User: A lysine held by two binder aspartates at once stands out at this site on the HK97 gp10 family phage protein from Magnetovibrio blakemorei.

Target: MTMHLQEIKMPFLKNLNIAAEEAPNQQSPFDKAKSSLLSNLTHQLASAKAMVAGEAYFVTKMQTVEENGVNVRKPVKRPIRHWYWRDSTGAVRIAVRVSNKRIELAKGMTDIVVGNDKELPAVIKQVIDAVNAGELDKVIEDAVKARKTLKKAS

Starting minibinder: MTVEQIYNELMAILADPKYPEAKKDAEEAMEQYNHFAKEAAKGDPEAIEELEMLYDELDDMADYYEKLAQ

Co-folded model of the target and the binder:
């Protein structure tokens, strides 16, 4: 839309190419998925460390609650869904999730066998390092594409 | 937290027009959640798994955009 009515009052600006504020750089679905994966791995690492120390682990989320007829945002502690478990042999396993689906770290293989639960924090740290190094980028992109395909088919 | 509480927190963040695609994604995820909630009420285990995925998807979106908006 041209600035017809403002030209008379703005002699210095009228010949400039004026545009709306540029939208902030929106992260791609890949960037968002990778950021969420790293955030979730950080929570899994902290949870694993707490487990080894014999402590419970909670994340803090902001939640709007009503108090005396007024909405107030308060921090609320929530447990996390563990990505790790004990398998039938008693060994600890962990599976990496993107868009909350287990991803294949090798062909047909979704699980990392950790073994002793005291090793779990070190294993999760290795996964975080692998994500930061780009080793999971293709798997993340494939998971993002698969999610979009399901939305179109439904 | 219920999925509705998560969704309401997310949509409050996404009321800012900076995130039009995210708003559409959140709305689609919630519509899919409501669809599978009807099927899960019948005991369909596949629908129950979809609800868990969609809950976590909305929770991840809320966390991501909460941090991004700060």
């Amino acid at each position: 839309m041209t600035m017809h009515l403002q030209e008379i009052k703005m002699p210095f600006l009228k010949n400039l190419n004026i545009a709306a504020e540029e939208a902030p750089n929106q992260q791609s679905p890949f960037d968002k998925a990778k950021s969420s994966l790293l955030s979730n791995l950080t929570h899994q690492l902290a949870s694993a460390k707490a487990m080894v120390a014999g402590e419970a682990y909670f994340v803090t989320k902001m939640q709007t609650v009503e108090e005396n007829g007024v909405n107030v945002r308060k921090p609320v502690k929530r447990p996390i869904r563990h990505w790790y478990w004990r398998d039938s042999t008693g060994a600890v396993r962990i599976a990496v999730r993107v868009s909350n689906k287990r991803i294949e770290l090798a062909k047909g293989m979704t699980d990392i066998v950790v073994g002793n639960d005291k090793e779990l924090p070190a294993v999760i740290k290795q996964v975080i390092d692998a994500v930061n190094a780009g080793e999971l980028d293709k798997v993340i992109e494939d998971a993002v594409k698969a999610r979009k395909t399901l939305k179109k088919a439904s | 937290m219920t999925v509705e509480q998560i969704y309401n927190e997310l949509m409050a963040i996404l009321a800012d027009p900076k995130y039009p695609e995210a708003k559409k994604d959140a709305e689609e995820a919630m519509e899919q959640y409501n669809h599978f909630a009807k099927e899960a009420a019948k005991g369909d285990p596949e629908a129950i798994e979809e609800l868990e995925m969609l809950y976590d998807e909305l929770d991840d979106m809320a966390d991501y955009y909460e941090k991004l908006a700060q």

How do they meet?

Expert: All structures and binding outcomes here are computed predictions, not measurements. That lysine is target K61, paired with D59 and D63 on the binder's third helix, which supplies most of the interface. The first helix reaches the target's strands, and the second lies near its C-terminal end.

User: What happens in the first step, with Y55L and D60E?

Expert: The predicted effect is strongly negative. On the third helix, Y55 only grazes target R78, while D60 hydrogen-bonds to target N40. The variant cannot be placed reliably, and neither replacement can be blamed alone.

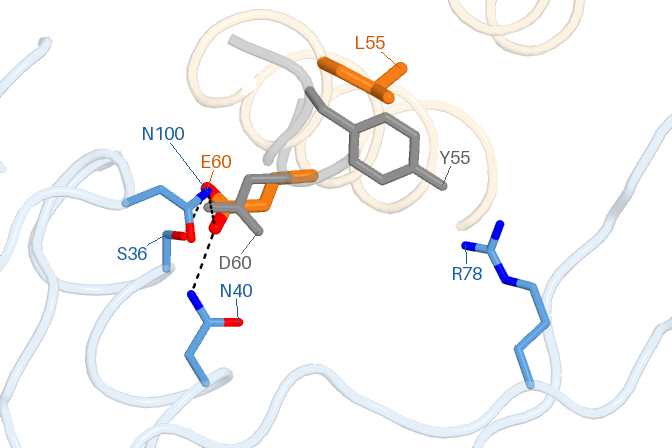
Y55L and D60E near target S36, N40, R78 and N100, with old side chains gray, new ones orange and target residues blue. Here and below, any dashes link polar atoms that lie close in one sampled model; the text follows the consensus of the predictions, so the two can differ.

User: And D63F?

Expert: Its predicted effect is negative. D63 hydrogen-bonds to target S39 besides pairing with K61. Phenylalanine can do neither, which may explain why no dependable binding arrangement emerges.

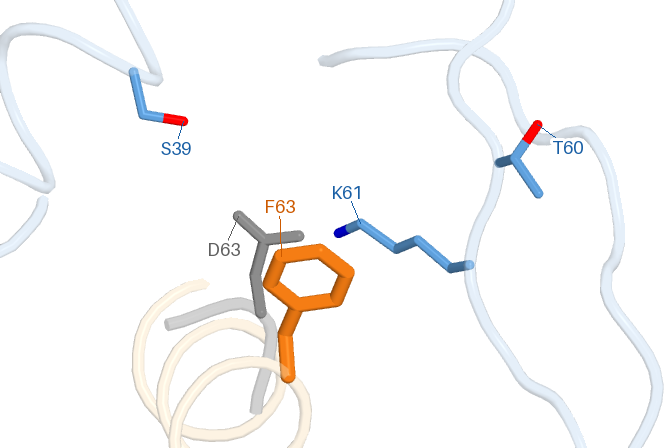
D63F beside target S39, T60 and K61.

User: What about E9A with Y64F?

Expert: The prediction is sharply negative. First-helix E9 hydrogen-bonds to target T64 and forms a salt bridge with target R73; third-helix Y64 hydrogen-bonds to target Q27. Both replacements remove polar groups, but their shares cannot be separated, and the variant's placement is uncertain.

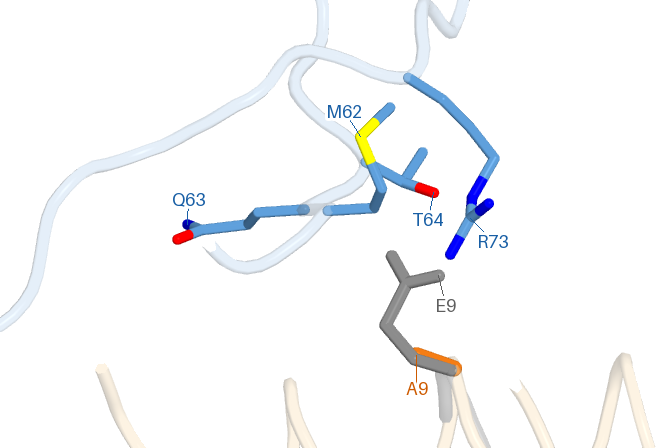
E9A, overlaid on the earlier design's pose, near target Q63, T64 and R73.

User: How do M53E and L54V fare?

Expert: Together they have a positive predicted effect, and both enter the working design. On the third helix, M53 rests against target K101; glutamate keeps that contact and adds salt bridges to target R97 and K101. L54 brushes target R147, whereas valine has no lasting partner. Binder E52 also gains a bridge to target R81. Charge matching is a plausible cause, though this step isolates neither replacement.

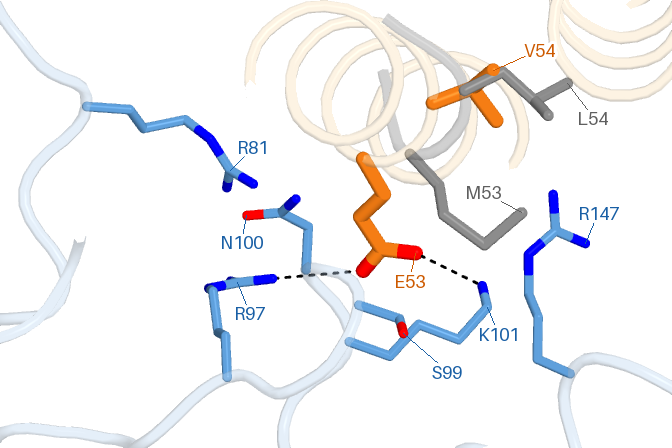
M53E and L54V with target R81, R97, K101 and R147.

User: What does D60Q do?

Expert: It has a large negative predicted effect. Glutamine hydrogen-bonds to target N40 and N100 just as aspartate now does, although binder Y64 stops leaning on target Q27. The local contacts don't explain the drop; aspartate's charge or shorter reach may matter.

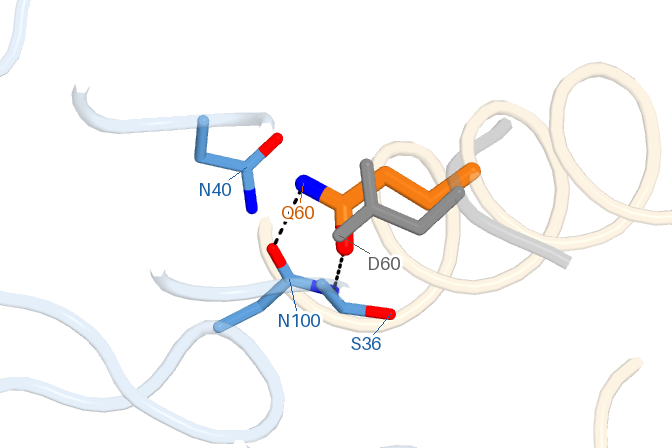
D60Q among target S36, N40 and N100.

User: And Q32Y with E66Q?

Expert: This pair comes out negative in the prediction. On the second helix, tyrosine settles against target L150, which Q32 only skims. On the third, E66 trades its salt bridge with target R73 for a hydrogen bond to target T64, and the binder shifts. The lost charge pair may outweigh the new packing, but either replacement could be responsible.

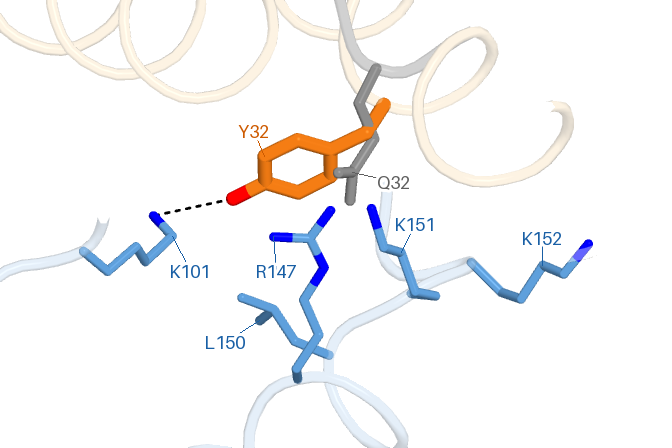
Q32Y near target R147, L150, K151 and K152.

User: What follows from E57A and E66D?

Expert: A negative effect is predicted. Third-helix E57 lies against target R147 and pairs with its charge, while alanine merely grazes target N100. D66 retains the bridge to target R73. Binder D56 and D60 also lose hydrogen bonds, so shortening these side chains may disturb how the helix sits.

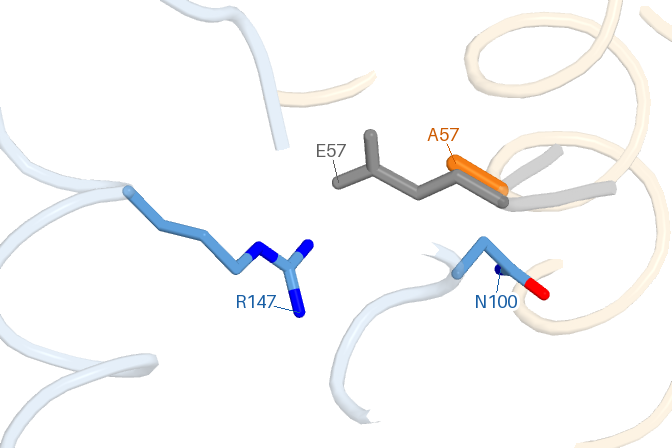
E57A with target N100 and R147.

User: How about E28L?

Expert: The predicted effect is positive, so L28 joins the working design. Second-helix E28 has no stable partner at this stage, whereas leucine lies against target K151, plausibly using the lysine's hydrocarbon stem. Binder D25 regains a salt bridge to that lysine, though E57 loses its bridge to target R147.

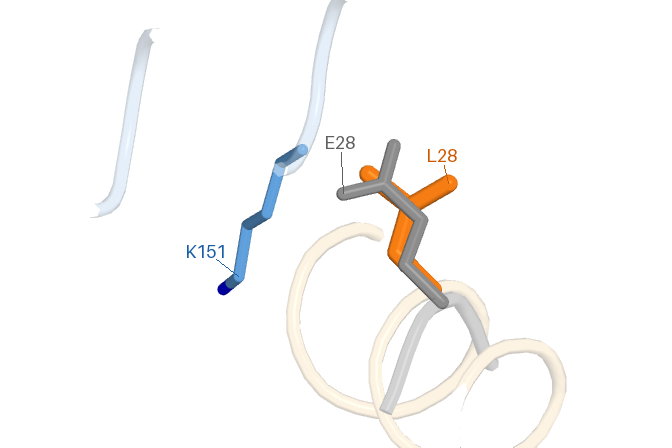
E28L beside target K151.

User: What about D25S, on the same helix?

Expert: Here the prediction is strongly negative. The bridge to target K151 gives way to a faint contact with target R147, and binder L28 loses K151 too. Aspartate may help position this stretch, but the bridge alone is an incomplete explanation, since it also disappears in the favorable M53E and L54V step.

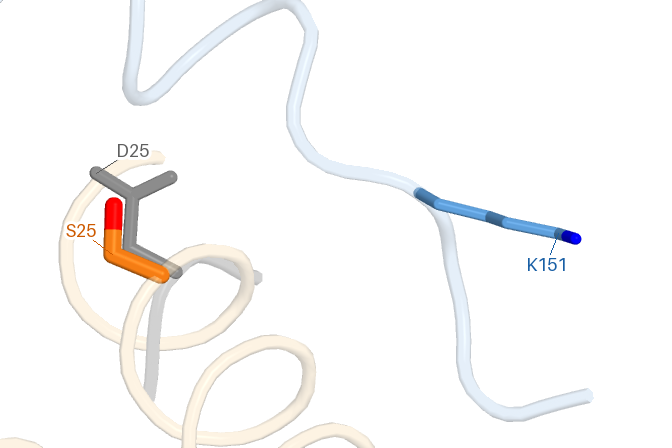
D25S beside target K151.

User: And V54L, restoring the original residue?

Expert: That has a positive predicted effect and is carried forward. Leucine only brushes target R147, where valine has no steady contact, so any benefit is probably indirect: binder E21 gains a salt bridge to target K148, and Q32 and D59 settle against target L150 and K61, respectively. This suggests that M53E drives the earlier joint gain.

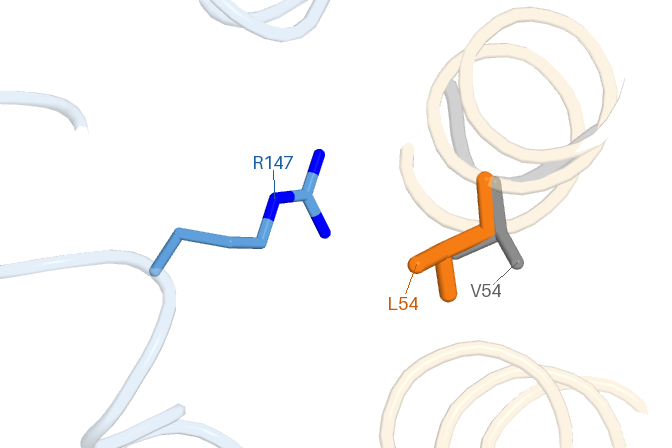
V54L near target R147.

User: What happens with E9Q and E50A?

Expert: Their predicted effect is heavily negative. Q9 still hydrogen-bonds to the backbone of target T64 but loses the bridge to target R73. On the third helix, A50 gives up a bridge to target K101, and binder E53 loses that partner too. Neutralizing acids at two basic patches is the likely cost, in unknown proportions.

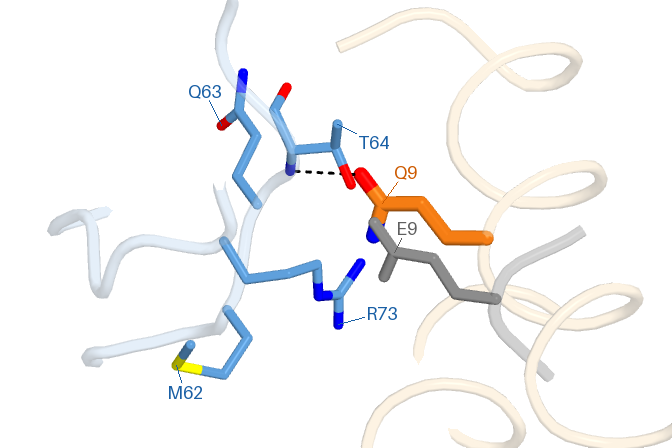
E9Q near target Q63, T64 and R73.

User: And D63P?

Expert: The computed effect is strongly negative, with no reliable placement. Proline cannot reproduce aspartate's salt bridge to target K61, and it may also distort the third helix because it lacks a backbone amide hydrogen.

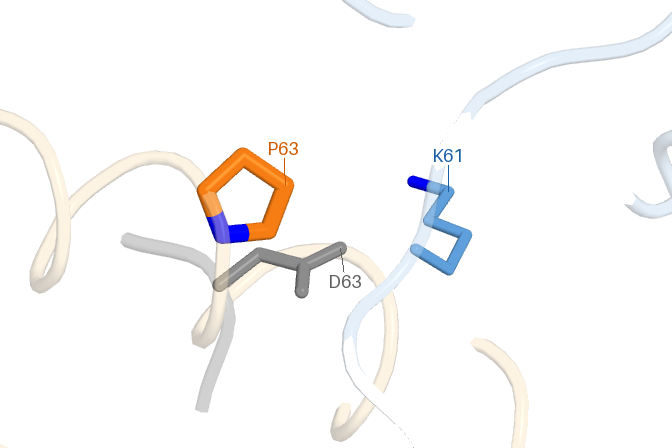
D63P beside target K61.

User: What does E66K do?

Expert: A large negative effect is predicted. Glutamate pairs with target R73, which lysine would be expected to repel, and no trustworthy complex emerges.

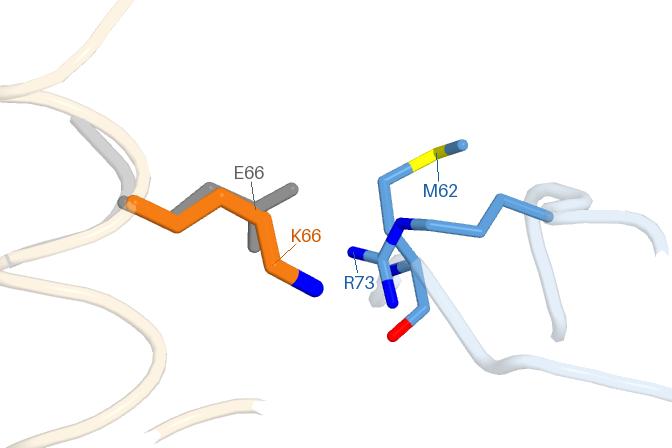
E66K, overlaid on the earlier design's pose, near target M62 and R73.

User: How does E52D fare?

Expert: The predicted effect is roughly neutral, and the working design keeps E52. Either acid at this third-helix position rests against target R81 and forms a salt bridge, suggesting some freedom in length despite lost packing elsewhere.

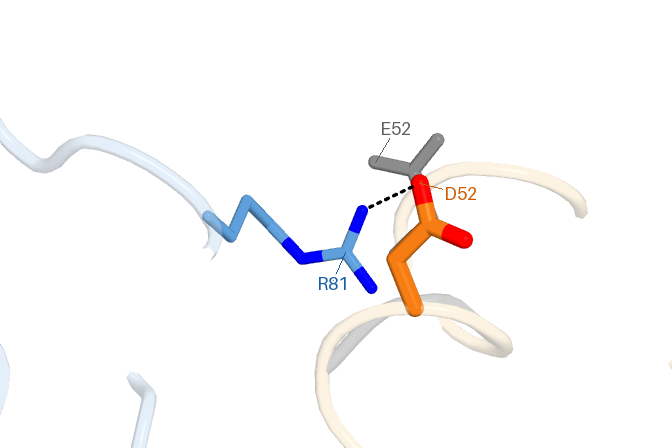
E52D beside target R81.

User: What about E53K?

Expert: It is strongly negative in the prediction. Lysine still touches target N100, but the bridges to target R97 and K101 vanish, binder E50 also loses K101, and the binder moves. Repulsion from this basic patch is a reasonable inference.

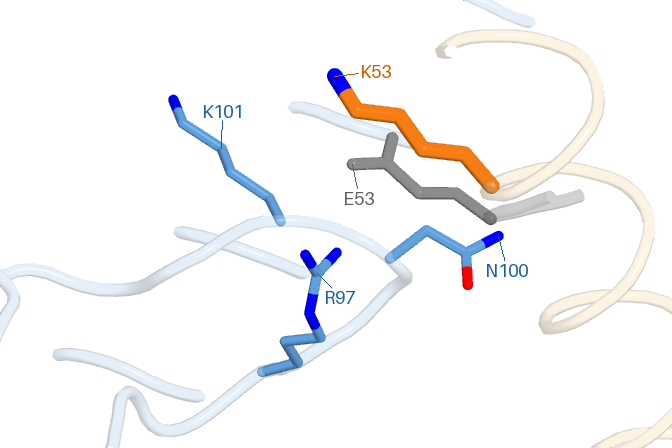
E53K among target R97, N100 and K101.

User: And E53L with D56N?

Expert: The predicted effect is negative by a wide margin. E53 bridges to target R97 and K101, while D56, a helical turn away, bridges to target R81 and contacts target N100. Both charges go, which may be why the variant has no dependable placement, though their separate costs are unknown.

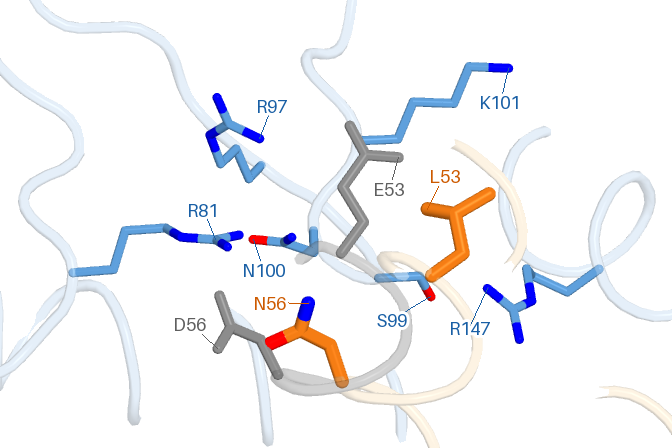
E53L and D56N with target R81, R97, N100 and K101.

User: What does M1Q change?

Expert: Its predicted effect is negative. In the binder's N-terminal loop, glutamine keeps methionine's contact with target Q63 and adds a hydrogen bond to target R78, so local contacts don't explain the result. Distant losses may contribute: binder E57, Y64 and L68 lose contacts with target K32, S35 and Q27, respectively.

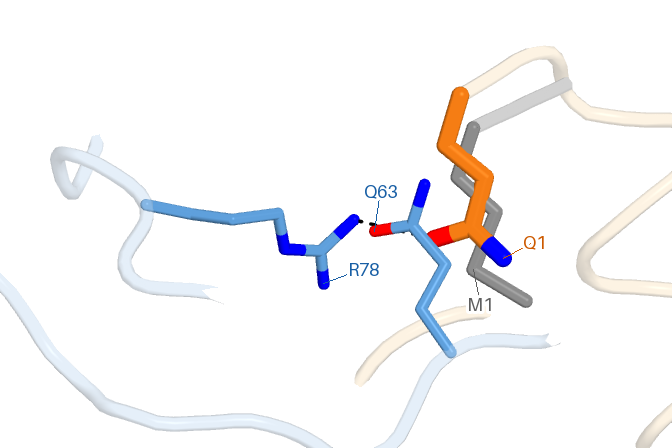
M1Q near target Q63 and R78.

User: Which design is best overall?

Expert: The working design with E28L and M53E, whose predicted effect relative to the start is strongly positive: MTVEQIYNELMAILADPKYPEAKKDAELAMEQYNHFAKEAAKGDPEAIEELEELYDELDDMADYYEKLAQ

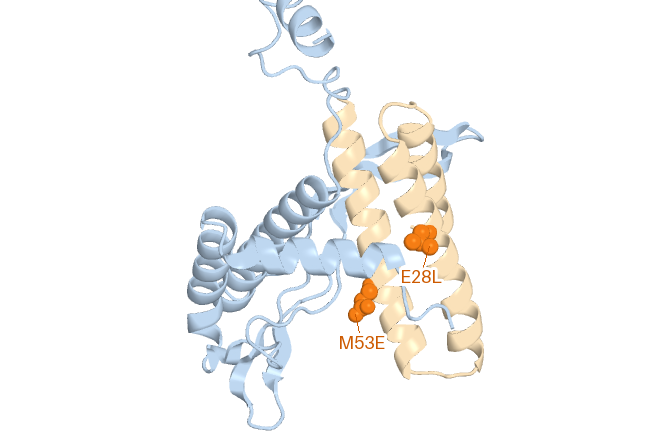
The final complex, with the target pale blue, the binder pale orange, and the E28L and M53E side chains as orange spheres.

User: What does this target want from a binder?

Expert: The predictions favor an acidic third helix facing the target's lysines and arginines. Binder E50 and E53 meet target K101, with E53 also reaching target R97; E52 and D56 meet target R81; D59 and D63 meet target K61; and E57 meets target K32. Binder E66 and first-helix E9 share target R73. Either acid serves at binder position 52, while aspartate fares best at 60, beside target N40 and N100, and beats serine at 25.

Around those charges, the favored design has nonpolar contacts: binder L28, which ends up against target K148, M1 against target Q63, and Y64 against target Q27, K32 and S35. Leucine is preferred to valine at binder position 54. The predictions argue against lysine at binder positions 53 and 66, phenylalanine or proline at 63, and neutralizing interface acids, even when their hydrogen bonds survive.